Q: Which surface of cytidine deaminase from Bacillota does this minibinder cover?

The target is MATTELIDLAVQASKNAYVPYSHFPIGAVLVAKDGRVFTGVNVENASFGLTNCGERTAIFKAVSEGALDFEELIVYGETEKPISPCGACRQVMAEFFAEDLKVTLVAKDKSTVVMTVKELLPYSFTDLT

The starting binder is QSYLEAMLYELEERIFEAQDYVDENYDLEDPETKRIKRELREILEKRFRLMFMLMRGMIPDYETEEKIYEIEEELREVVRRIQ

This is the structural model for those sequences.
């Protein structure tokens, strides 16, 4: 699937976000090497610690369905600059993604920054042990 | 996690305590009670958005700390009125 099609899918997914507290929808699209595509959106809770970000929603959905090998991740947020993954999401990426997996961060005007998982995690917990 | 995250989680606890106090001690059909609950919800949303922005790198630490103190002041003013 072309990158522009994956971005459009992330945008459409974000419309399903449950964001009554932030009012800030995030849409994520995770592509497995077997061709499966998993969407995720942020699902908020009044208690912030129980909130699940869009990136983790897509990852946990994929893993729960048996996908463990991934091609790329797209993350869309309606932001002026391409949206940045939070530290918790970066740590979950370190658990399940190859270091060279491409993460495309997408702003509201659909401008992008492409980073690898390694570039997102210069001092991950795995590097500190 | 940072000390700012710890402050924000502690603030969340205090907001929940205020909401529980109102729910347990006030007439929920009273218009004044409803206004207080809207104020507490607005404070919770401000705190939530601040945590969201901090976690996504959308706001510097010094500005986050300033906004925490502002939200704490708003909460103290509401808490004073419900005791």
């Amino acid at each position: 699937m072309a990158t522009t099609e994956l971005i459009d899918l992330a945008v459409q997914a974000s419309k399903n976000a449950y964001v009554p507290y932030s009012h800030f929808p995030i849409g994520a699209v995770l592509v497995a090497k077997d061709g499966r595509v998993f969407t995720g959106v942020n699902v908020e809770n009044a208690s912030f610690g129980l909130t699940n970000c869009g990136e983790r929603t897509a990852i946990f959905k994929a893993v729960s369905e048996g996908a463990l090998d991934f091609e790329e991740l797209i993350v869309y947020g309606e932001t002026e600059k391409p949206i940045s993954p939070c530290g918790a999401c970066r740590q979950v990426m370190a658990e399940f993604f190859a270091e060279d997996l491409k993460v495309t961060l997408v702003a509201k005007d659909k401008s992008t920054v492409v980073m690898t998982v390694k570039e997102l995690l210069p001092y991950s917990f795995t590097d500190l042990t | 996690q940072s000390y700012l995250e710890a402050m924000l989680y502690e603030l969340e606890e205090r907001i929940f305590e205020a909401q529980d106090y109102v729910d347990e001690n006030y007439d929920l059909e009273d218009p004044e009670t409803k206004r207080i609950k809207r104020e507490l919800r607005e404070i919770l949303e401000k705190r939530f958005r601040l945590m969201f922005m901090l976690m996504r790198g959308m706001i510097p630490d010094y500005e986050t700390e300033e906004k925490i103190y502002e939200i704490e002041e708003e909460l103290r003013e509401v808490v004073r009125r419900i005791q």

A: Two binder helices cover the target's loop from Y21 to F24, its stretch from A46 to F48, and a patch around E55, I83 and S84. All structures and outcomes here are computed predictions, unconfirmed by experiment.

Q: Round one tries E12M/F16H/R41Y. Binder E12 touches target S47 and hydrogen bonds to the target's F48 backbone, F16 lies on target A46 and S47, and R41 on target Y21. What happens?

A: The variant is predicted to bind far more weakly, with no reliable placement. Three contacts change together, so none can be singled out.

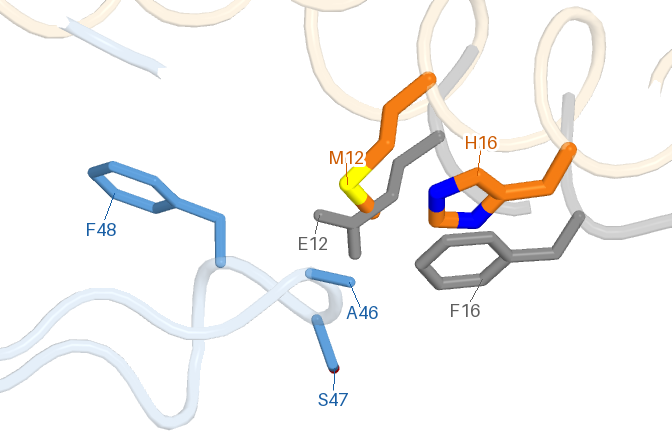
E12M/F16H beside target A46, S47 and F48, with old side chains gray, new ones orange and target residues blue. Dashes in these pictures mark polar contacts in a single prediction; some don't hold up in repeat predictions, and the text doesn't count them.

Q: What about F48A/R49S/Y69R? The binder's F48 touches target Y21, S22, E44, F48 and T51, its R49 meets target S22, and its Y69 has no steady contact.

A: This is predicted to bind more tightly and becomes the baseline. Binder A48 still touches target Y21 and F48, and S49 hydrogen bonds to the target's S22 backbone. Binder L44, F52 and M53 gain contacts with target Y21, I83 and F24, respectively. Smaller side chains may let the helix settle closer.

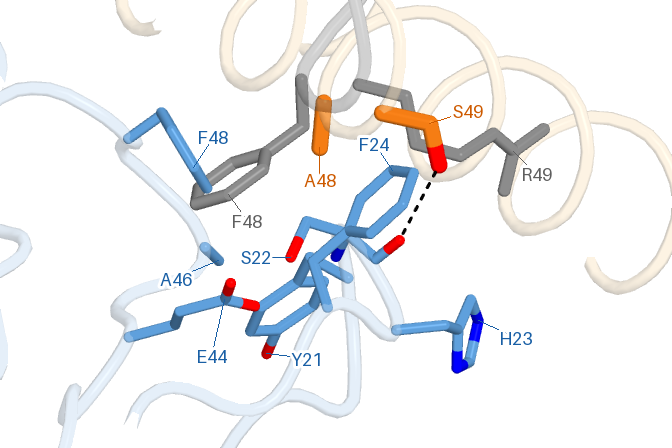
F48A/R49S near target Y21, S22 and F48.

Q: Next is E12N/S49P/M55Q. Binder E12 and S49 bond to the target's backbone, and M55 touches target C86.

A: Predicted binding is far weaker, and no convincing complex forms. Proline lacks the amide hydrogen a helix needs, making S49P a plausible cause.

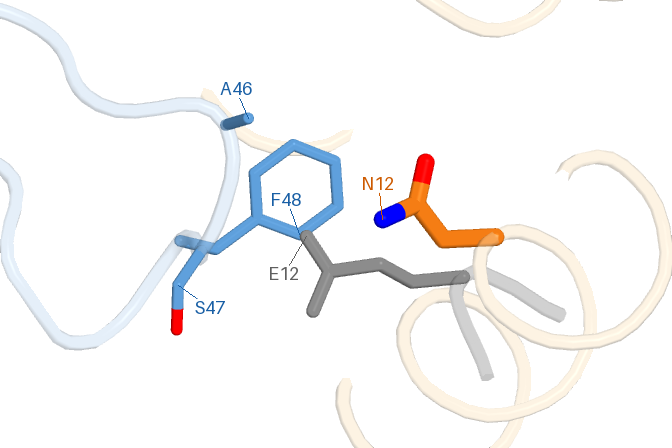
E12N beside target A46, S47 and F48.

Q: And S2A/E12H/R47M? Binder S2 has no steady contact, E12 bonds to target F48, and R47 grazes that residue.

A: It is predicted to bind more weakly. Binder H12 bonds to the backbone of target A46 instead, F16 loses target S47, and neither A2 nor M47 makes steady contact. The lost bond to target F48 may matter.

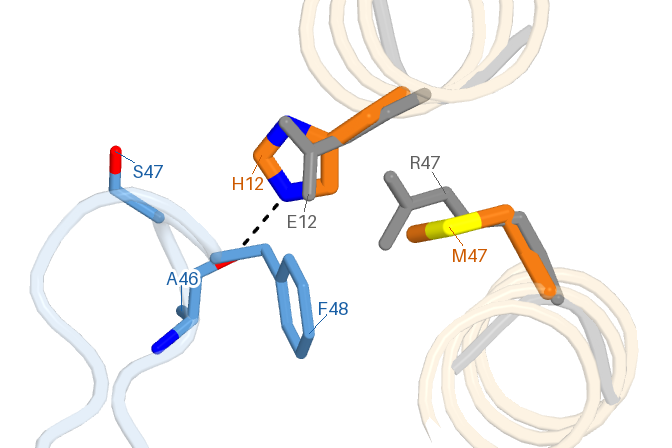
E12H/R47M near target A46, S47 and F48.

Q: How does F16A/R41E fare? Binder F16 covers target A46 and S47, while R41 rests on target Y21.

A: The model predicts far weaker binding. Binder A16 loses steady contact, E41 only brushes target Y21, and contacts with target I83 and P85 disappear. Alanine is probably too short, and glutamate may suit an aromatic face less than arginine does.

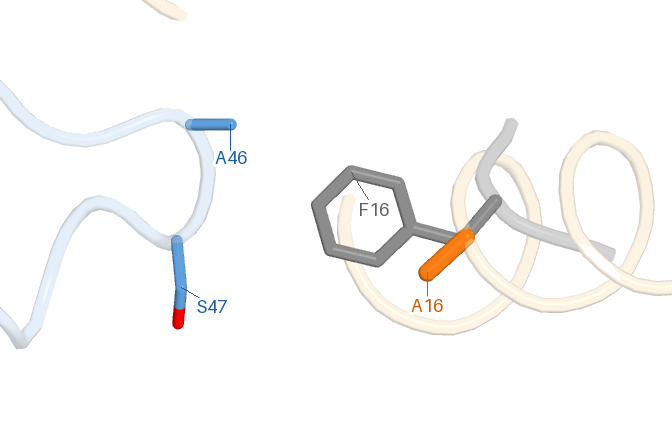
F16A beside target A46 and S47.

Q: Consider A48K/S49L/M51P. Binder A48 touches target Y21 and F48, S49 bonds to target S22, and M51 lies against target F48.

A: Binding is predicted to be far weaker, with no trustworthy pose. Crowding, a lost hydrogen bond and a proline within the helix could each contribute.

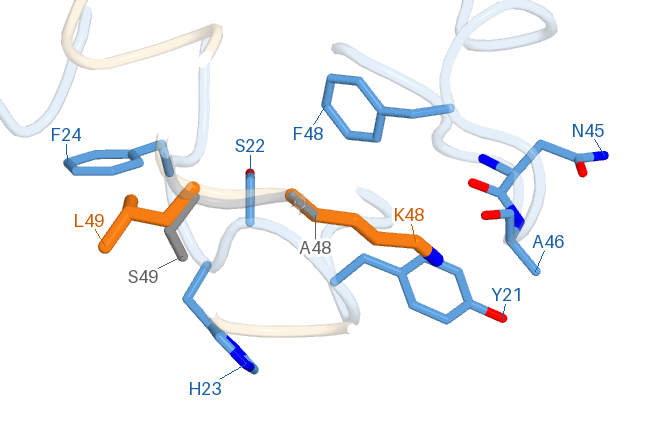
A48K/S49L, overlaid on the baseline's pose, near target Y21, S22 and F48.

Q: What of Y9N/S49N/R56T? Binder Y9 touches target G49, and S49 bonds to target S22. Binder R56 forms a salt bridge with target E55, touches I83 and P85, and bonds to the S84 backbone.

A: This is predicted to bind far more weakly, without a dependable placement. Threonine has neither arginine's reach nor its charge, a likely cost, though the other mutations may share responsibility.

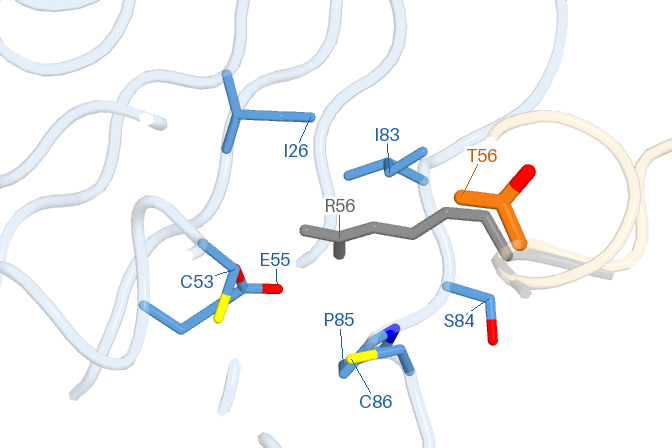
R56T, overlaid on the baseline's pose, near target E55, I83, S84 and P85.

Q: Then comes R41N/A48E, at two binder positions that touch target Y21.

A: Expected binding is far weaker, and the pose is uncertain. Asparagine offers the ring less surface, while glutamate may bury a charge between target Y21 and F48.

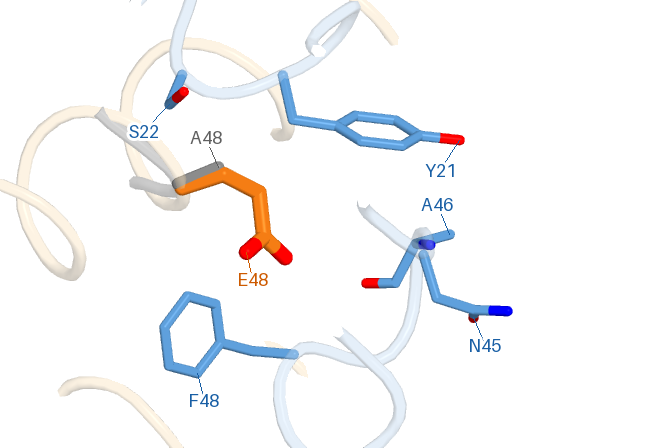
A48E near target Y21, S22 and F48.

Q: What does M51I/M53I do? These binder methionines touch target F48 and F24, respectively.

A: It is predicted to bind far more weakly. Both isoleucines keep the same partners, so the contacts don't explain it. Branching near the backbone may fit these rings less well than flexible methionine.

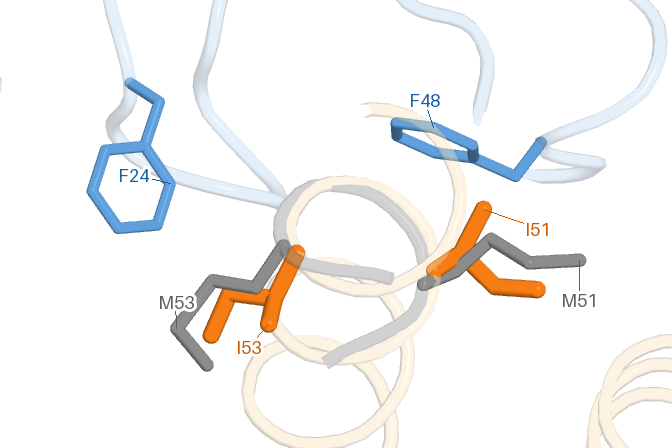
M51I/M53I beside target F24 and F48.

Q: And K34R/R47M? Binder K34 has no steady contact, and R47 just brushes target F48.

A: The pair is predicted to bind more tightly and becomes the baseline. Neither new residue touches the target steadily, so the contacts leave the gain unexplained.

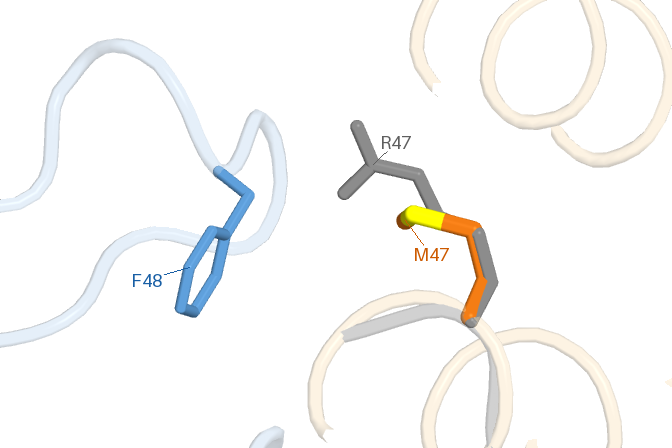
R47M near target F48.

Q: Now R41Y/E45F/F52Y. In this baseline, binder R41 bonds to the target's P20 backbone and touches Y21. Binder E45 touches target Y21 and bonds to H23, and F52 contacts target S22, F24, I26 and I83.

A: Far weaker binding is predicted, with no credible pose. Two hydrogen bonds are at stake, and tyrosine's hydroxyl may suit the largely nonpolar pocket poorly.

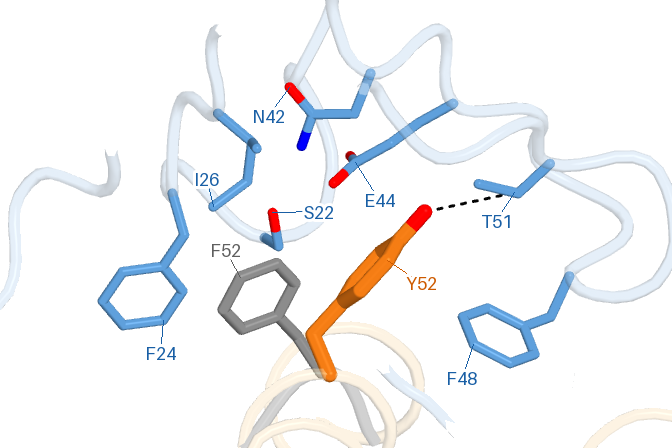
F52Y among target S22, F24, I26 and F48.

Q: What about R41W/F52M, replacing the binder arginine at target P20 and Y21 and the ring in that pocket?

A: This is predicted to bind far more weakly. Binder W41 keeps target Y21 but loses the P20 bond. Binder M52 touches target F24 and F48, giving up S22, I26 and I83, so it seems to fill the pocket less well.

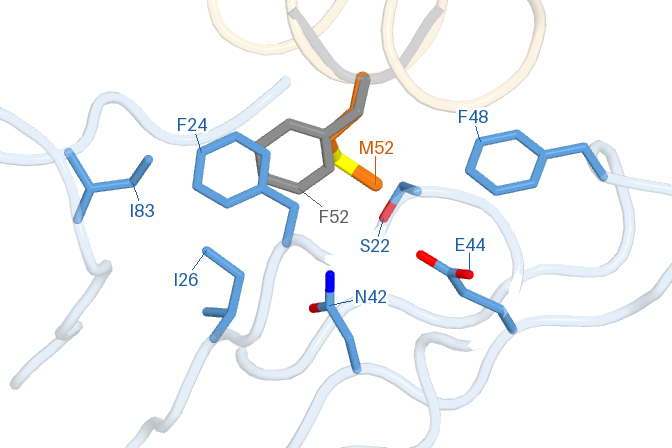
F52M among target F24, I26, F48 and I83.

Q: How about F16L/Y62D? Binder F16 lies on target A46 and S47, and Y62 has no steady contact.

A: Predicted binding is about the same, so the baseline stays. Binder L16 touches both residues lightly, and D62 makes no steady contact. An aromatic ring appears unnecessary at position 16.

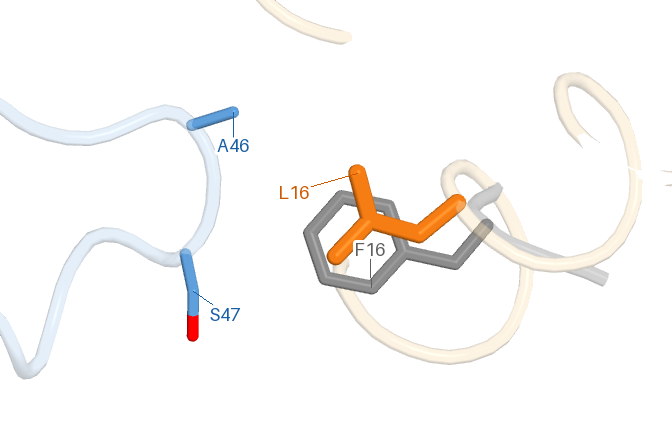
F16L beside target A46 and S47.

Q: Next is E45A/M55Y/G57W. Binder E45 touches target Y21 and bonds to H23, while M55 and G57 graze target C86 and T129, respectively.

A: The variant is predicted to bind far more weakly. Binder W57 gains target C86, G87 and R90, but Y55 makes only glancing contact, A45 loses the H23 bond, and R41 leaves target Y21. The new contacts apparently cannot offset losing that loop's support.

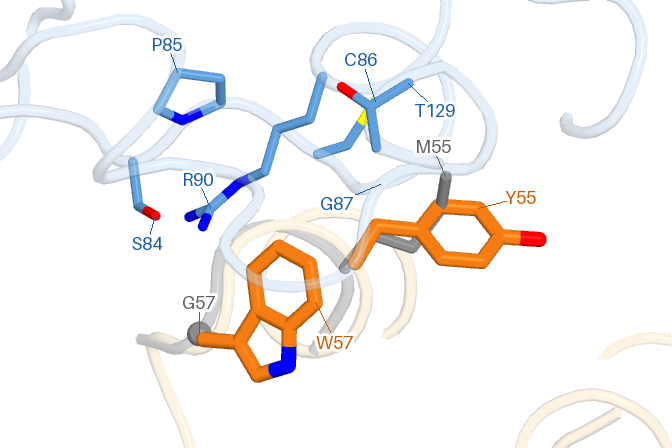
M55Y/G57W near target C86, G87, R90 and T129.

Q: And Y9L/A48Y? Binder Y9 touches target G49, and A48 sits against target Y21 and F48.

A: Binding is expected to be far weaker. Binder Y48 makes wide contact, including hydrogen bonds to target N45, F48 and T51, but L9 has no steady partner and R56 loses target P85. The large ring may prop the helix away.

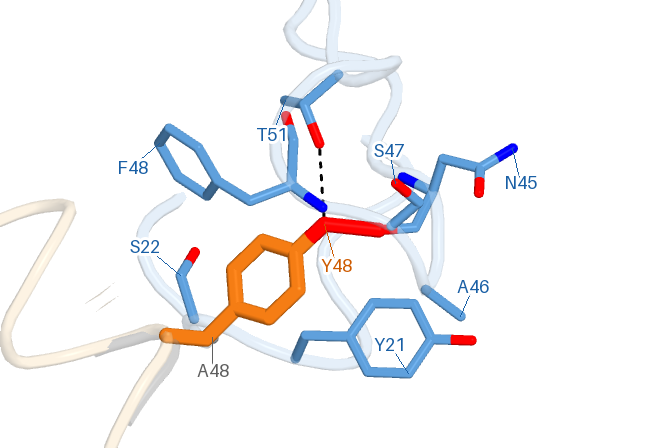
A48Y among target Y21, N45, F48 and T51.

Q: What follows from F16N/A48G/R56F? Binder F16 covers target A46 and S47, A48 meets target Y21 and F48, and R56 pairs with target E55.

A: It is predicted to bind far more weakly, with no reliable pose. Phenylalanine cannot form the salt bridge, glycine tends to loosen helices, and asparagine removes nonpolar surface. Any could be responsible.

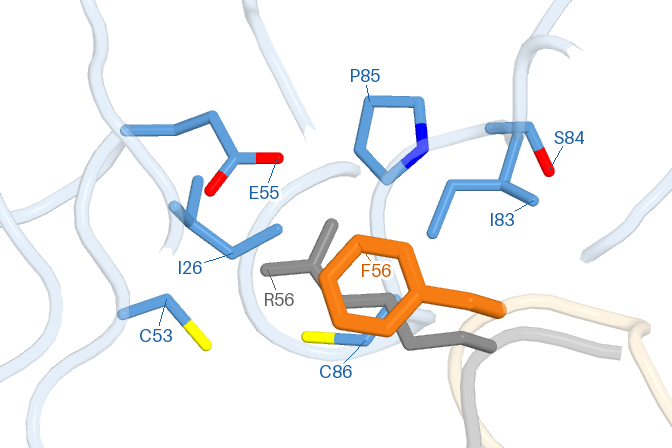
R56F near target E55, I83, S84 and P85.

Q: Consider S2A/A48F. Binder S2 lacks steady contact, and A48 touches target Y21 and F48.

A: The prediction is weaker binding. The restored ring adds target S22 and E44, but binder F52 loses target I83 and R56 loses target P85. This supports the idea that bulk here disturbs packing farther along, although S2A comes with it.

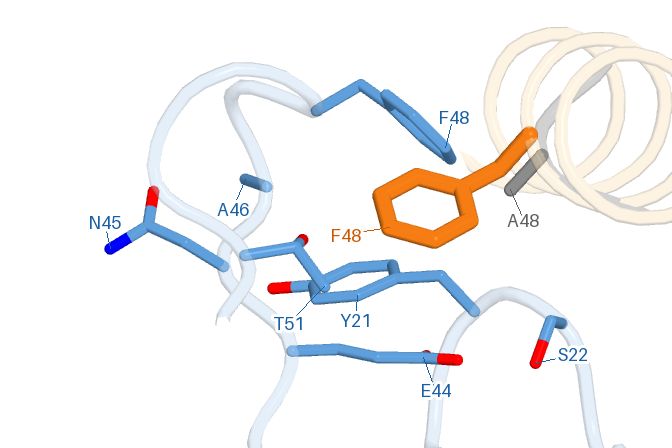
A48F among target Y21, S22, E44 and F48.

Q: What about E12N/F16L/M55Q? Binder E12 touches target S47 and bonds to target F48, F16 covers target A46 and S47, and M55 grazes target C86.

A: This is predicted to bind more tightly and becomes the baseline. Binder N12 bonds to the backbone of both target A46 and F48, L16 lies on target A46 and S47, and Q55 brushes target P85 and C86. Binder Y9 and M47 also gain target F48. Asparagine's amide, both donor and acceptor, may suit this backbone, though it isn't tested alone. The result also casts more suspicion on the proline in round three.

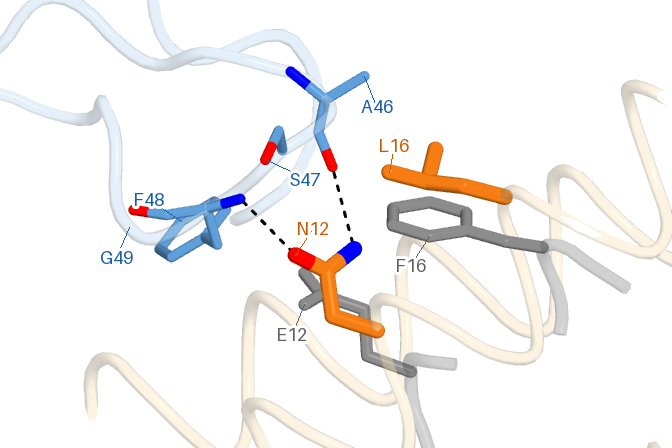
E12N/F16L beside target A46, S47, F48 and G49.

Q: And Y9A/L44R? Binder Y9 touches target F48 and G49, and L44 touches target Y21.

A: Predicted binding is far weaker. Binder A9 scarcely reaches target F48. Binder R44 keeps target Y21, but R41 loses target P20 and Y21, and N12 loses its bond to target F48. Removing the tyrosine may loosen the first helix, and neighboring arginines may compete.

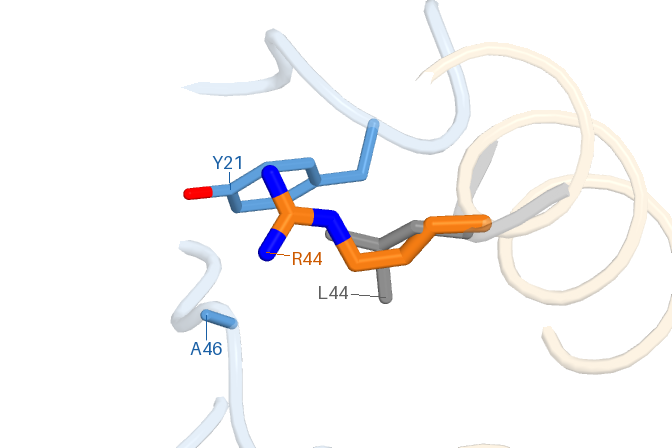
L44R near target Y21 and A46.

Q: Which design comes out best, and what does this target want?

A: The round eighteen design, carrying E12N/F16L/K34R/R47M/F48A/R49S/M55Q/Y69R, is predicted to bind far more tightly than the start, with a confidently modelled interface.

Its sequence is QSYLEAMLYELNERILEAQDYVDENYDLEDPETRRIKRELREILEKMASLMFMLQRGMIPDYETEEKIREIEEELREVVRRIQ

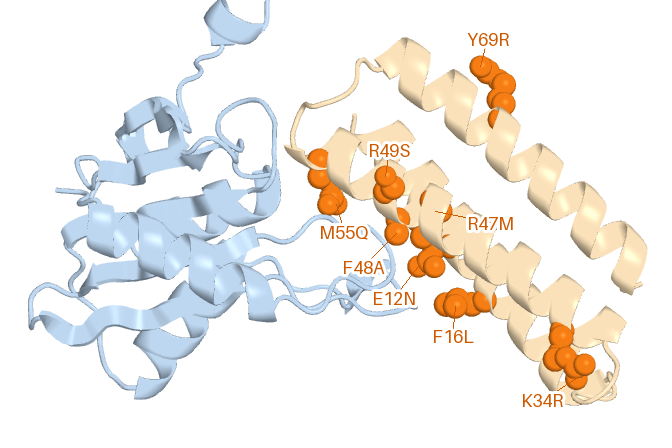
The final complex, with the target pale blue, the binder pale orange and changed side chains as orange spheres.

A: The predictions favor surrounding target F48 with binder Y9, M47, A48 and M51, with asparagine at 12 bonding to the nearby backbone and leucine or phenylalanine at 16. Along the target's P20 to F24 loop, they favor arginine at binder position 41, leucine at 44, glutamate at 45, serine at 49 and methionine at 53. Binder F52 fills the nonpolar pocket of target F24, I26 and I83, and R56 supplies the positive charge for target E55.

Since mutations always come in groups, each preference is an inference. The predictions argue against helix prolines, bulk or charge at binder position 48, isoleucines at 51 and 53 together, and replacing Y9, R41, E45, F52 or R56. They favor a close fit across the whole surface over extra contacts in one spot.